# Mutational analysis of a nanobody designed against a DUF5666 domain

The nanobody covers a surface of β-strands and adjoining loops on a DUF5666 domain-containing protein from Pseudonocardiaceae. This surface offers exposed backbone groups, small hydrophobic patches and several acidic side chains. All structures and binding outcomes described here come from computation, not experiment.

Target sequence: MRKLLLLVPVVLLLSGCASEWNGEVRFKVRTIGEISSGPVVALDVDGDKPSGTLEQLTSGVTKPDQLPAGVKVGDVVVCSVRQHDANGFDGGNTETAIGPCKRA

Starting nanobody: QVQLQESGGGLVQPGGSLRLSCAASGFTLSGTWTSWVRQAPGEGREWVSSIRRGSQLVFYAKSVKGRFTIARDNVKNTLYLLMDSLKSDDTAVYYCAKDDEEDFYKYASWGQGTQVTVSS

The predicted pose of the binder on its target:
């Protein structure tokens, strides 16, 4: 009686332990700033936020090598975004990567 | 041990800009939540901005959104706060803080703080 129940829950739990979301998201370039290793680019979601994300996507930071050449403050770009939460058991941390980006 | 050292504060006029730095040692910034928190004279501590471990997603308090940028340099293990369009209300001691991985609801470590003064 006990082993059949364990088999069913274990299979379902393993299938649901990893989460990933991928999409293309519009961002407005808000600021291009400087840190010791070079420039950084602040991005704000432009328009409607994507649905179905693992964590609400509002603002991000990336480096210029992820952006088209000549991008300026106020420009709109479309970036590949990946969110990953390998399992909710390691503290529930979602990791979000932004880039590469192209002009909108 | 775990150590956080803030720098880059100073006196600036309204509308000015500053870059704060937080050099971390004894842990890897990319491996934990790190935050900027500020405390104005006679006030409690106010959360300003955070960046999650391994992430390019960032979060801001409503009072600073659009004016401040948090960034992490994983190679130099340094956290930054780029502050633009500074106002007198931004006058405070700014602290870099590390979340405790064992207790997500409190900060495990703090730096000594760096003073930012915005005066006309």
């Amino acid at each position: 009686m006990r082993k059949l129940l364990l088999l069913v829950p274990v299979v379902l739990l393993l299938s649901g332990c990893a989460s990933e979301w991928n999409g293309e998201v519009r961002f407005k370039v808000r600021t291009i700033g400087e840190i010791s290793s070079g420039p950084v680019v602040a991005l704000d979601v432009d328009g409607d936020k994507p649905s179905g994300t693992l964590e609400q996507l509002t603002s991000g930071v990336t480096k210029p090598d992820q952006l088209p050449a000549g991008v300026k403050v106020g420009d709109v770009v479309v970036c590949s975004v990946r969110q990953h939460d390998a399992n909710g058991f390691d503290g529930g941390n979602t990791e979000t990567a932004i880039g590469p980006c192209k002009r909108a | 041990q775990v150590q956080l050292q803030e720098s880059g504060g100073g006196l600036v006029q309204p509308g000015g800009s500053l870059r704060l730095s937080c050099a971390a040692s004894g842990f890897t910034l990319s491996g934990t939540w790190t935050s900027w928190v500020r405390q104005a004279p006679g006030e409690g501590r106010e959360w300003v901005s955070s960046i999650r471990r391994g992430s390019q997603l960032v979060f801001y308090a409503k009072s600073v959104k659009g004016r401040f940028t948090i960034a992490r340099d994983n190679v130099k293990n340094t956290l930054y706060l780029l502050m633009d369009s500074l106002k007198s209300d931004d006058t405070a001691v700014y602290y870099c803080a590390k979340d405790d991985e064992e207790d997500f609801y409190k900060y495990a470590s703090w730096g000594q703080g760096t003073q930012v003064t915005v005066s006309s």

Numbering is sequential along each chain and follows no antibody scheme. Initially, the nanobody's CDR2 pairs with the backbone of target Ser59, Val61 and Thr96, while its framework lies across the target segment from Arg30 to Ala42. Each mutant is made from and compared with the current lead, beginning with this design.

## 1. Arg53→Leu and Val58→Leu

In CDR2, Arg53 rests against target Asn93, while Val58 pairs with the backbone of target Ser59 and covers Gly60 and Val61. With leucine at both positions, predicted affinity falls sharply. No reliable complex emerges, so lost polarity at 53 and crowding at 58 are only possible explanations.

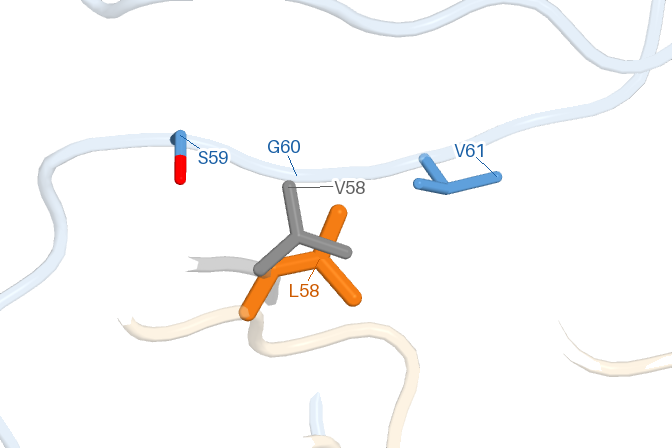
Val58→Leu is shown with the old side chain in gray, the new one in orange, and target Ser59, Gly60 and Val61 in blue. Throughout, dashed lines are the polar contacts of just the one model drawn; a bond that most other predictions lack is treated as absent in the text.

## 2. Gln56→Thr and Val58→Gln

Gln56 of CDR2 hydrogen-bonds to target Thr62 and the backbone of Val61, Thr96 and Ile98, and Val58 lies over target Gly60. The mutant ranks far lower and cannot be placed with confidence. Threonine may be too short to preserve the network at 56, although the longer side chain at 58 could also be responsible.

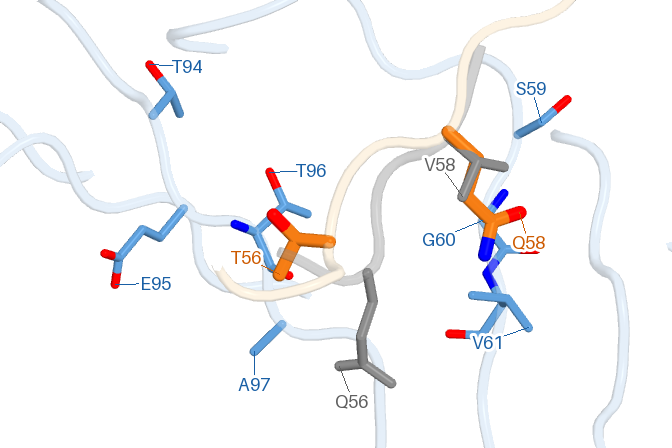
Gln56→Thr and Val58→Gln are overlaid on the earlier pose, beside target Ser59 to Val61 and Thr94 to Ala97.

## 3. Ser55→Thr, Gln56→Thr, Val58→Leu and Phe104→Gln

Binder Ser55 touches target Glu95 and bonds to the Thr96 backbone, next to the strand-pairing Gln56 and Val58 of CDR2. Phe104 in CDR3 has no lasting contact. The combination is predicted to be severely damaging, and its binding mode is unresolved. Gln56→Thr and Val58→Leu each recur from an earlier loss, which casts suspicion on both without isolating either.

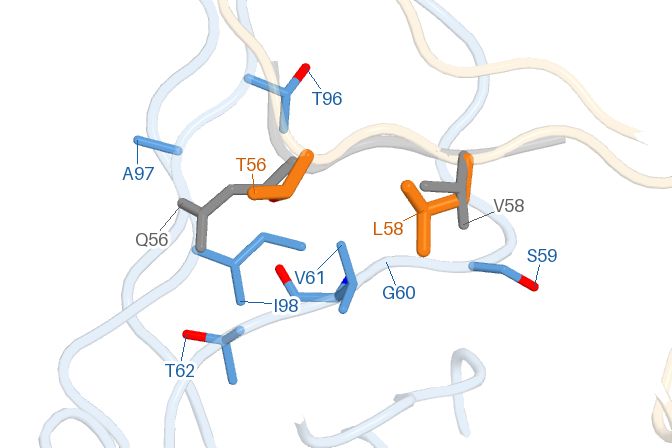
Gln56→Thr and Val58→Leu are superimposed on the earlier pose, with target Ser59 to Thr62 and Thr96 to Ile98.

## 4. Val58→Thr and Tyr105→Phe

Binder Val58 sits on the target strand from Ser59 to Val61, whereas Tyr105 in CDR3 makes no persistent contact. This mutant outperforms the starting design in silico and becomes the current lead.

Thr58 retains the pairing and packing and adds a hydrogen bond to the backbone of target Gly60. Elsewhere, binder Ser55 loses its packing against target Glu95, and binder Gln56 its bond to target Thr62. Threonine offers a hydroxyl within valine's branched shape, which plausibly suits an exposed backbone. It is the likelier contributor because Phe105 stays off the target, but the two mutations are not tested separately.

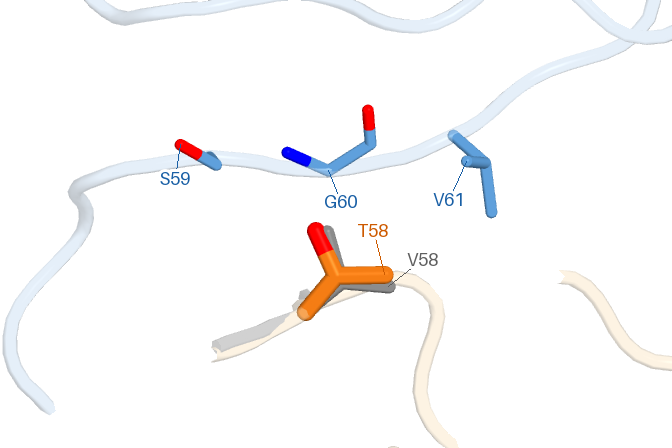
Val58→Thr appears alongside target Ser59, Gly60 and Val61.

## 5. Gln56→Asn and Leu57→Lys

Binder Gln56 bridges target strands at Val61, Thr96 and Ile98, and binder Leu57 nestles among the target's Glu55, Leu57 and Thr96. The calculation strongly disfavors the pair and finds no dependable pose. Asparagine may hold its amide short of the backbone, and lysine would bring charge into a partly nonpolar site.

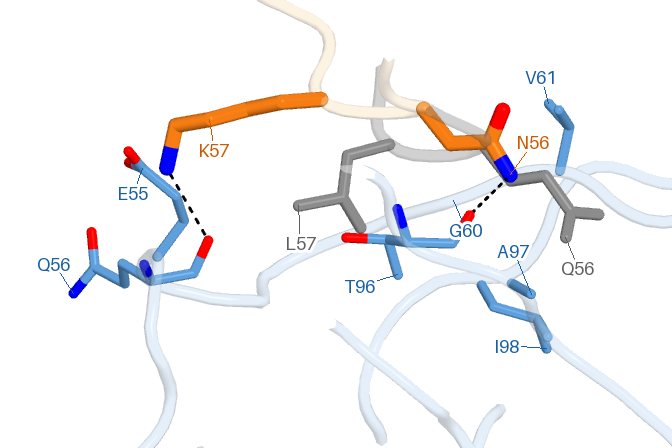
Gln56→Asn and Leu57→Lys are drawn with target Glu55, Val61, Thr96 and Ile98.

## 6. Arg52→Ser, Glu101→Gly, Asp103→Gln and Phe104→Leu

In the current lead, Arg52 of CDR2 forms a salt bridge with target Glu55 and bonds to the Gly91 backbone. The three CDR3 residues have no stable partner on the target. Predicted affinity drops steeply, and the complex becomes uncertain. Loss of the salt bridge is the simplest inference, though indirect CDR3 effects remain possible.

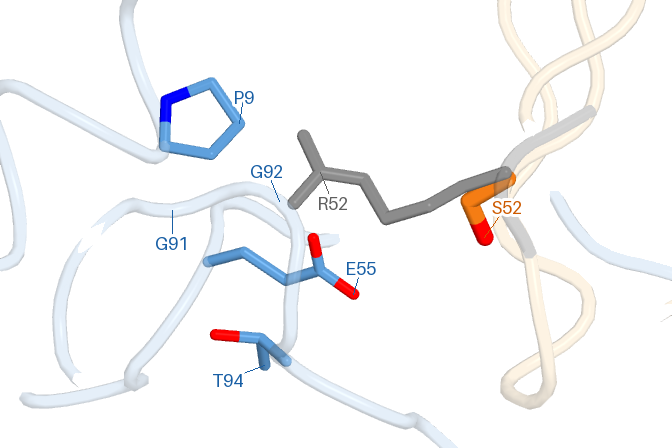
Arg52→Ser is laid onto the earlier pose, with target Glu55, Gly91, Gly92 and Thr94.

## 7. Arg52→Ser, Asp99→Asn, Phe104→Pro and Tyr107→Pro

The arginine that pairs with target Glu55 is replaced alongside three CDR3 residues outside the interface. This mutant also ranks far below the current lead, with no trustworthy placement. Serine cannot supply the missing charge, and the prolines might additionally distort CDR3.

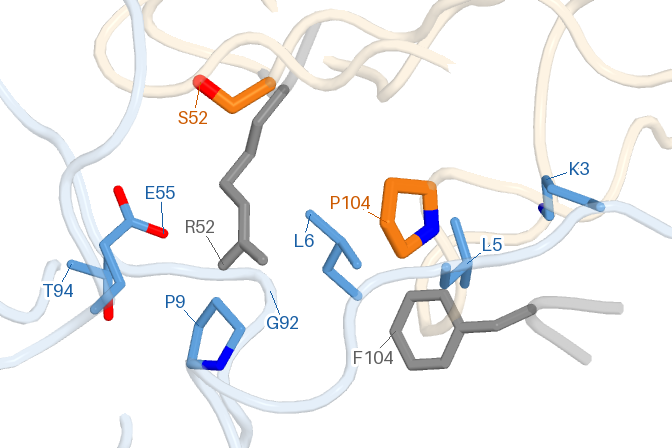
Arg52→Ser and Phe104→Pro are mapped onto the earlier pose, with target residues including Pro9, Glu55 and Gly92.

## 8. Ser55→Gln and Tyr107→Asp

Binder Ser55 hydrogen-bonds to target Glu55 and the Thr96 backbone, while Tyr107 in CDR3 has no regular contact. The mutations are predicted to be tolerated, with no clear gain, and are not carried forward.

Gln55 only grazes target Val61, and binder Gln56 loses its backbone pairing with target Thr96. Binder Asp73 trades its hydrogen bond to target Ser37 for packing. New contacts may compensate, as binder Thr58 gains a bond to the target Ser59 backbone and binder Ala71 meets target Ile35.

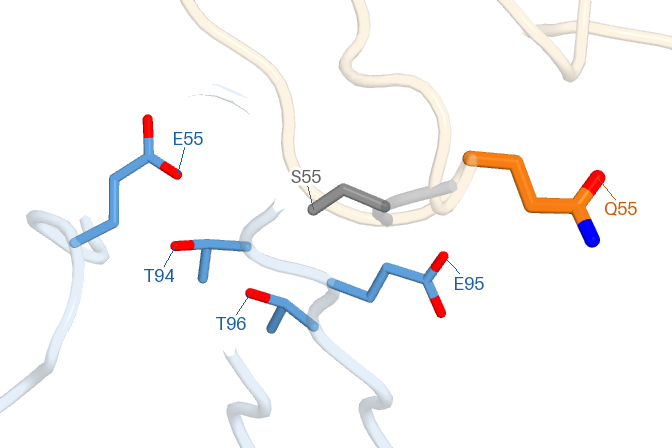
Ser55→Gln is shown with target Glu55, Thr94, Glu95 and Thr96.

## 9. Asp99→Thr and Lys106→His

Neither of these charged CDR3 residues engages the target consistently. Predicted affinity is essentially unchanged, so the current lead stands. The replacements likewise stay out of the interface, which probably accounts for their neutrality.

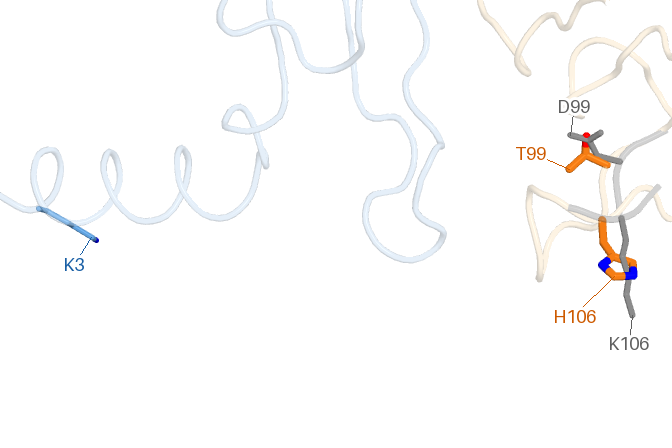
Asp99→Thr and Lys106→His are displayed with target Lys3.

## 10. Arg52→Ser, Asp103→Arg, Phe104→Pro and Tyr107→Leu

Of these four binder residues, only Arg52 holds the target, through Glu55 and Gly91. The mutant underperforms by a wide margin in silico.

Here the modelled complex can be inspected, and neither Ser52 nor the new CDR3 residues keep a contact. Binder Ser55 and Tyr80 lose their bonds to the backbone of target Thr96 and Ser36, respectively, although binder Tyr60 gains one to target Arg30. An arginine in CDR3 apparently does not substitute for the one at 52.

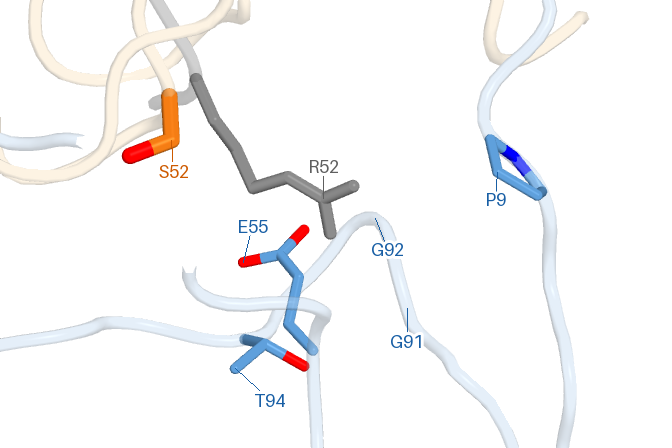
Arg52→Ser is viewed with target Glu55, Gly91, Gly92 and Thr94.

## 11. Leu57→Phe and Thr58→Ser

Binder Leu57 fits against target Glu55, Leu57 and Thr96, and binder Thr58 follows the target strand around Gly60. Changing both is predicted to be highly damaging and leaves no well-defined complex. The aromatic ring may be too bulky, while serine gives up a methyl group that could support packing and strand geometry.

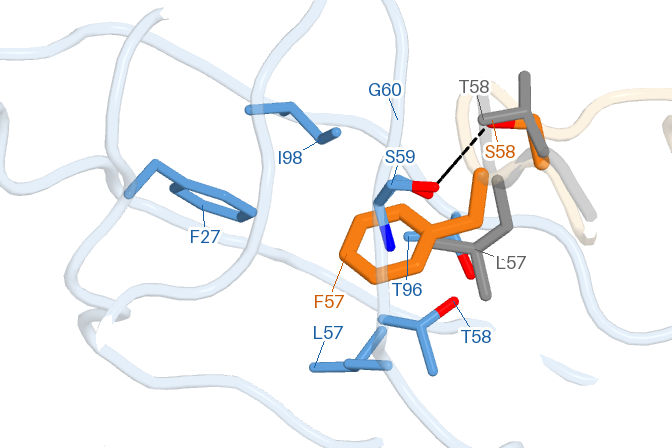
Leu57→Phe and Thr58→Ser are shown with target Leu57 to Gly60, Thr96 and Ile98.

## 12. Arg52→Ser and Phe104→Pro

Binder Arg52 supplies the salt bridge to target Glu55, whereas binder Phe104 lies outside the interface. The calculation heavily disfavors this mutant and cannot settle on a pose. Every mutant carrying Ser52 fares poorly, which points to the salt bridge, but each also alters Phe104, so a structural role for that residue cannot be excluded.

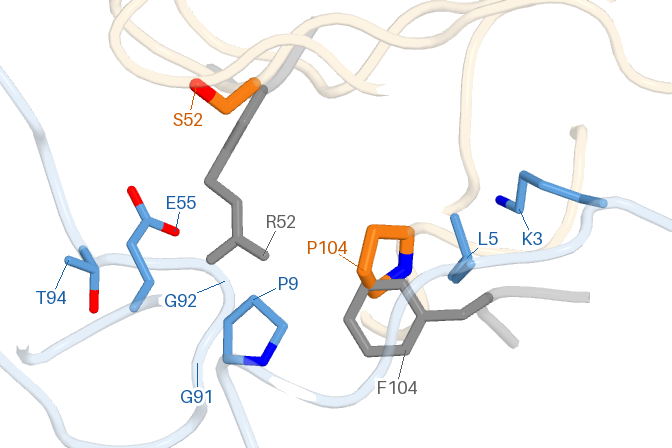
Arg52→Ser and Phe104→Pro are overlaid on the earlier pose, with target residues including Pro9, Glu55 and Gly91.

## 13. Ser35→Glu, Arg52→His, Gly54→Arg and Leu57→Tyr

In CDR2, Arg52 and Leu57 both contact target Glu55, and Gly54 brushes target Glu95 and Thr96. Ser35 in CDR1 has no sustained contact. The mutant ranks much lower, and its orientation is uncertain. Histidine is shorter than arginine and mostly neutral, and added bulk at 54 and 57 could crowd the loop, but these effects cannot be separated.

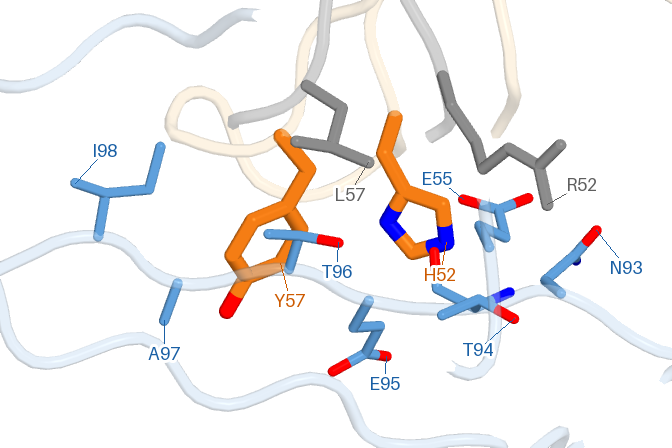
Leu57→Tyr and Arg52→His appear with target Glu55 and Asn93 to Ile98.

## 14. Ser30→Arg and Asp103→Arg

Ser30 in CDR1 and Asp103 in CDR3 both lack a steady partner on the target. With arginine at each, predicted affinity rises, and the mutant becomes the current lead.

The binder's new Arg30 makes only glancing contact with target Glu95, and its Arg103 makes no lasting contact. Direct interactions therefore explain little. A more positive binder may be better attracted to this acidic target at long range.

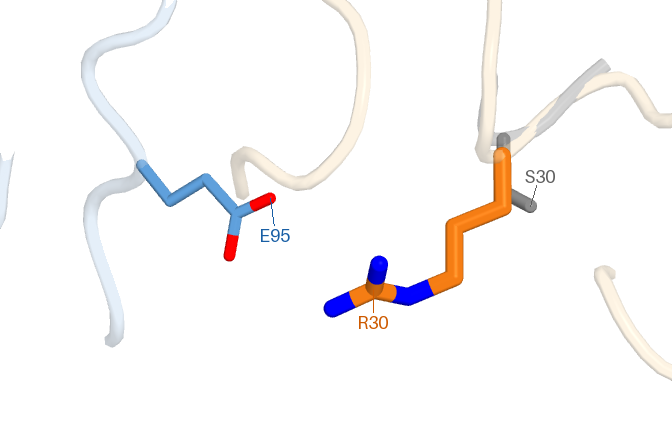
Ser30→Arg is drawn with target Glu95.

## 15. Gly31→Arg, Asp100→Glu, Glu102→Lys and Tyr107→Pro

Gly31 belongs to CDR1 and the others to CDR3, and none regularly touches the target. The set is predicted to be advantageous, and all four mutations pass into the current lead.

The new residues also remain outside the interface. In the framework, Asp73 gains packing against target Ile35 while Lys76 leaves target Ser36, shifts that do not clearly explain the gain. The further increase in positive charge again fits an electrostatic effect, although altered loop shape is also possible.

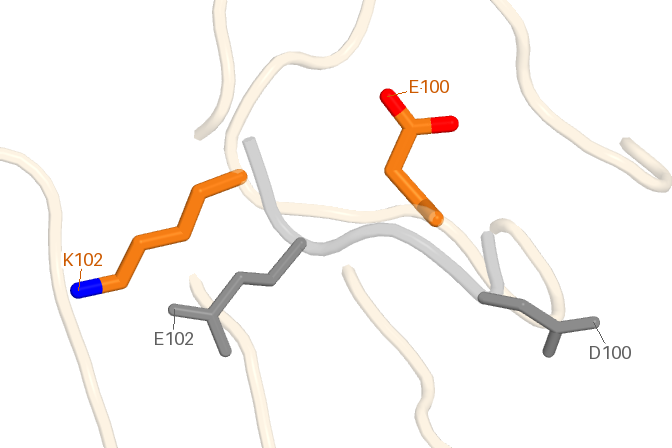
Glu102→Lys and Asp100→Glu are shown with no target residue near enough to draw.

## 16. Arg53→Ser, Ser55→Thr, Leu57→Phe and Thr58→Val

Binder Arg53 now forms a salt bridge with target Asp90 as well as touching Asn93. Binder Ser55 and Leu57 both meet target Thr96, and binder Thr58 pairs with target Ser59. Predicted affinity falls markedly, and the mutations are discarded. Without a credible pose, the cause can only be inferred: a charge pair is removed, the hydroxyl at 58 is lost, and position 57 again carries a ring.

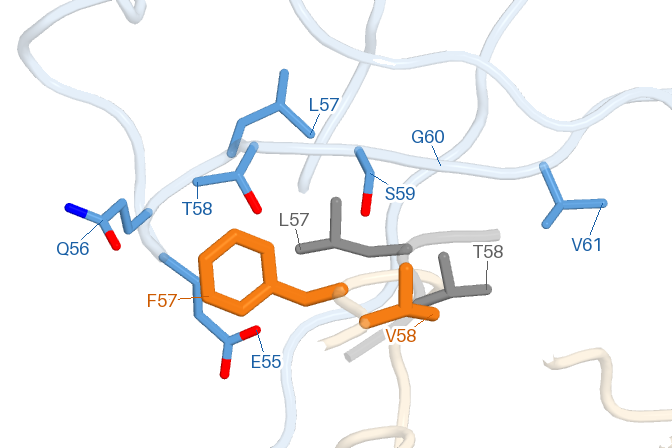
Leu57→Phe and Thr58→Val are displayed with the target segment from Glu55 to Val61.

## The final design

The best design is mutant 15, which ranks far above the start and has a confidently predicted interface. It carries Ser30→Arg, Gly31→Arg, Val58→Thr, Asp100→Glu, Glu102→Lys, Asp103→Arg, Tyr105→Phe and Tyr107→Pro.

Final sequence: QVQLQESGGGLVQPGGSLRLSCAASGFTLRRTWTSWVRQAPGEGREWVSSIRRGSQLTFYAKSVKGRFTIARDNVKNTLYLLMDSLKSDDTAVYYCAKDEEKRFFKPASWGQGTQVTVSS

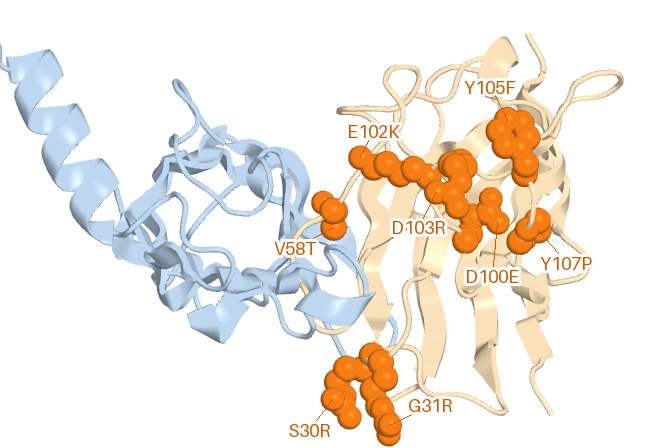
The whole final complex shows the target in pale blue and the binder in pale orange, with side chains that differ from the start as orange spheres.

## What the predictions favor

The predictions favor a CDR2 that fits closely against the target's strands. This calls for a long amide at binder Gln56 to reach the target backbone, an aliphatic side chain at Leu57, and a small β-branched residue at 58, preferably threonine. Binder Arg52 and Arg53 provide long, positive partners for target Glu55 and Asp90, while position 55 accepts glutamine as well as serine.

The framework, which is never varied, completes the modelled interface. Its Asp73 and Tyr80 hold the target loop from Ile35 to Ser37. Its Arg19, Phe68 and Thr69 form hydrogen bonds with target Glu34 or Arg30, and its Ala71 and Leu82 cover target Val40 and Gly33. Outside the contact surface, added positive charge in CDR1 and CDR3 accompanies predicted gains.

The calculations disfavor mutants that remove either CDR2 arginine, shorten binder Gln56, put a ring or a charge at 57, or lengthen the side chain at 58. Replacing binder Phe104 also coincides with large losses. Because every mutant combines several mutations, these preferences are inferences from recurring patterns.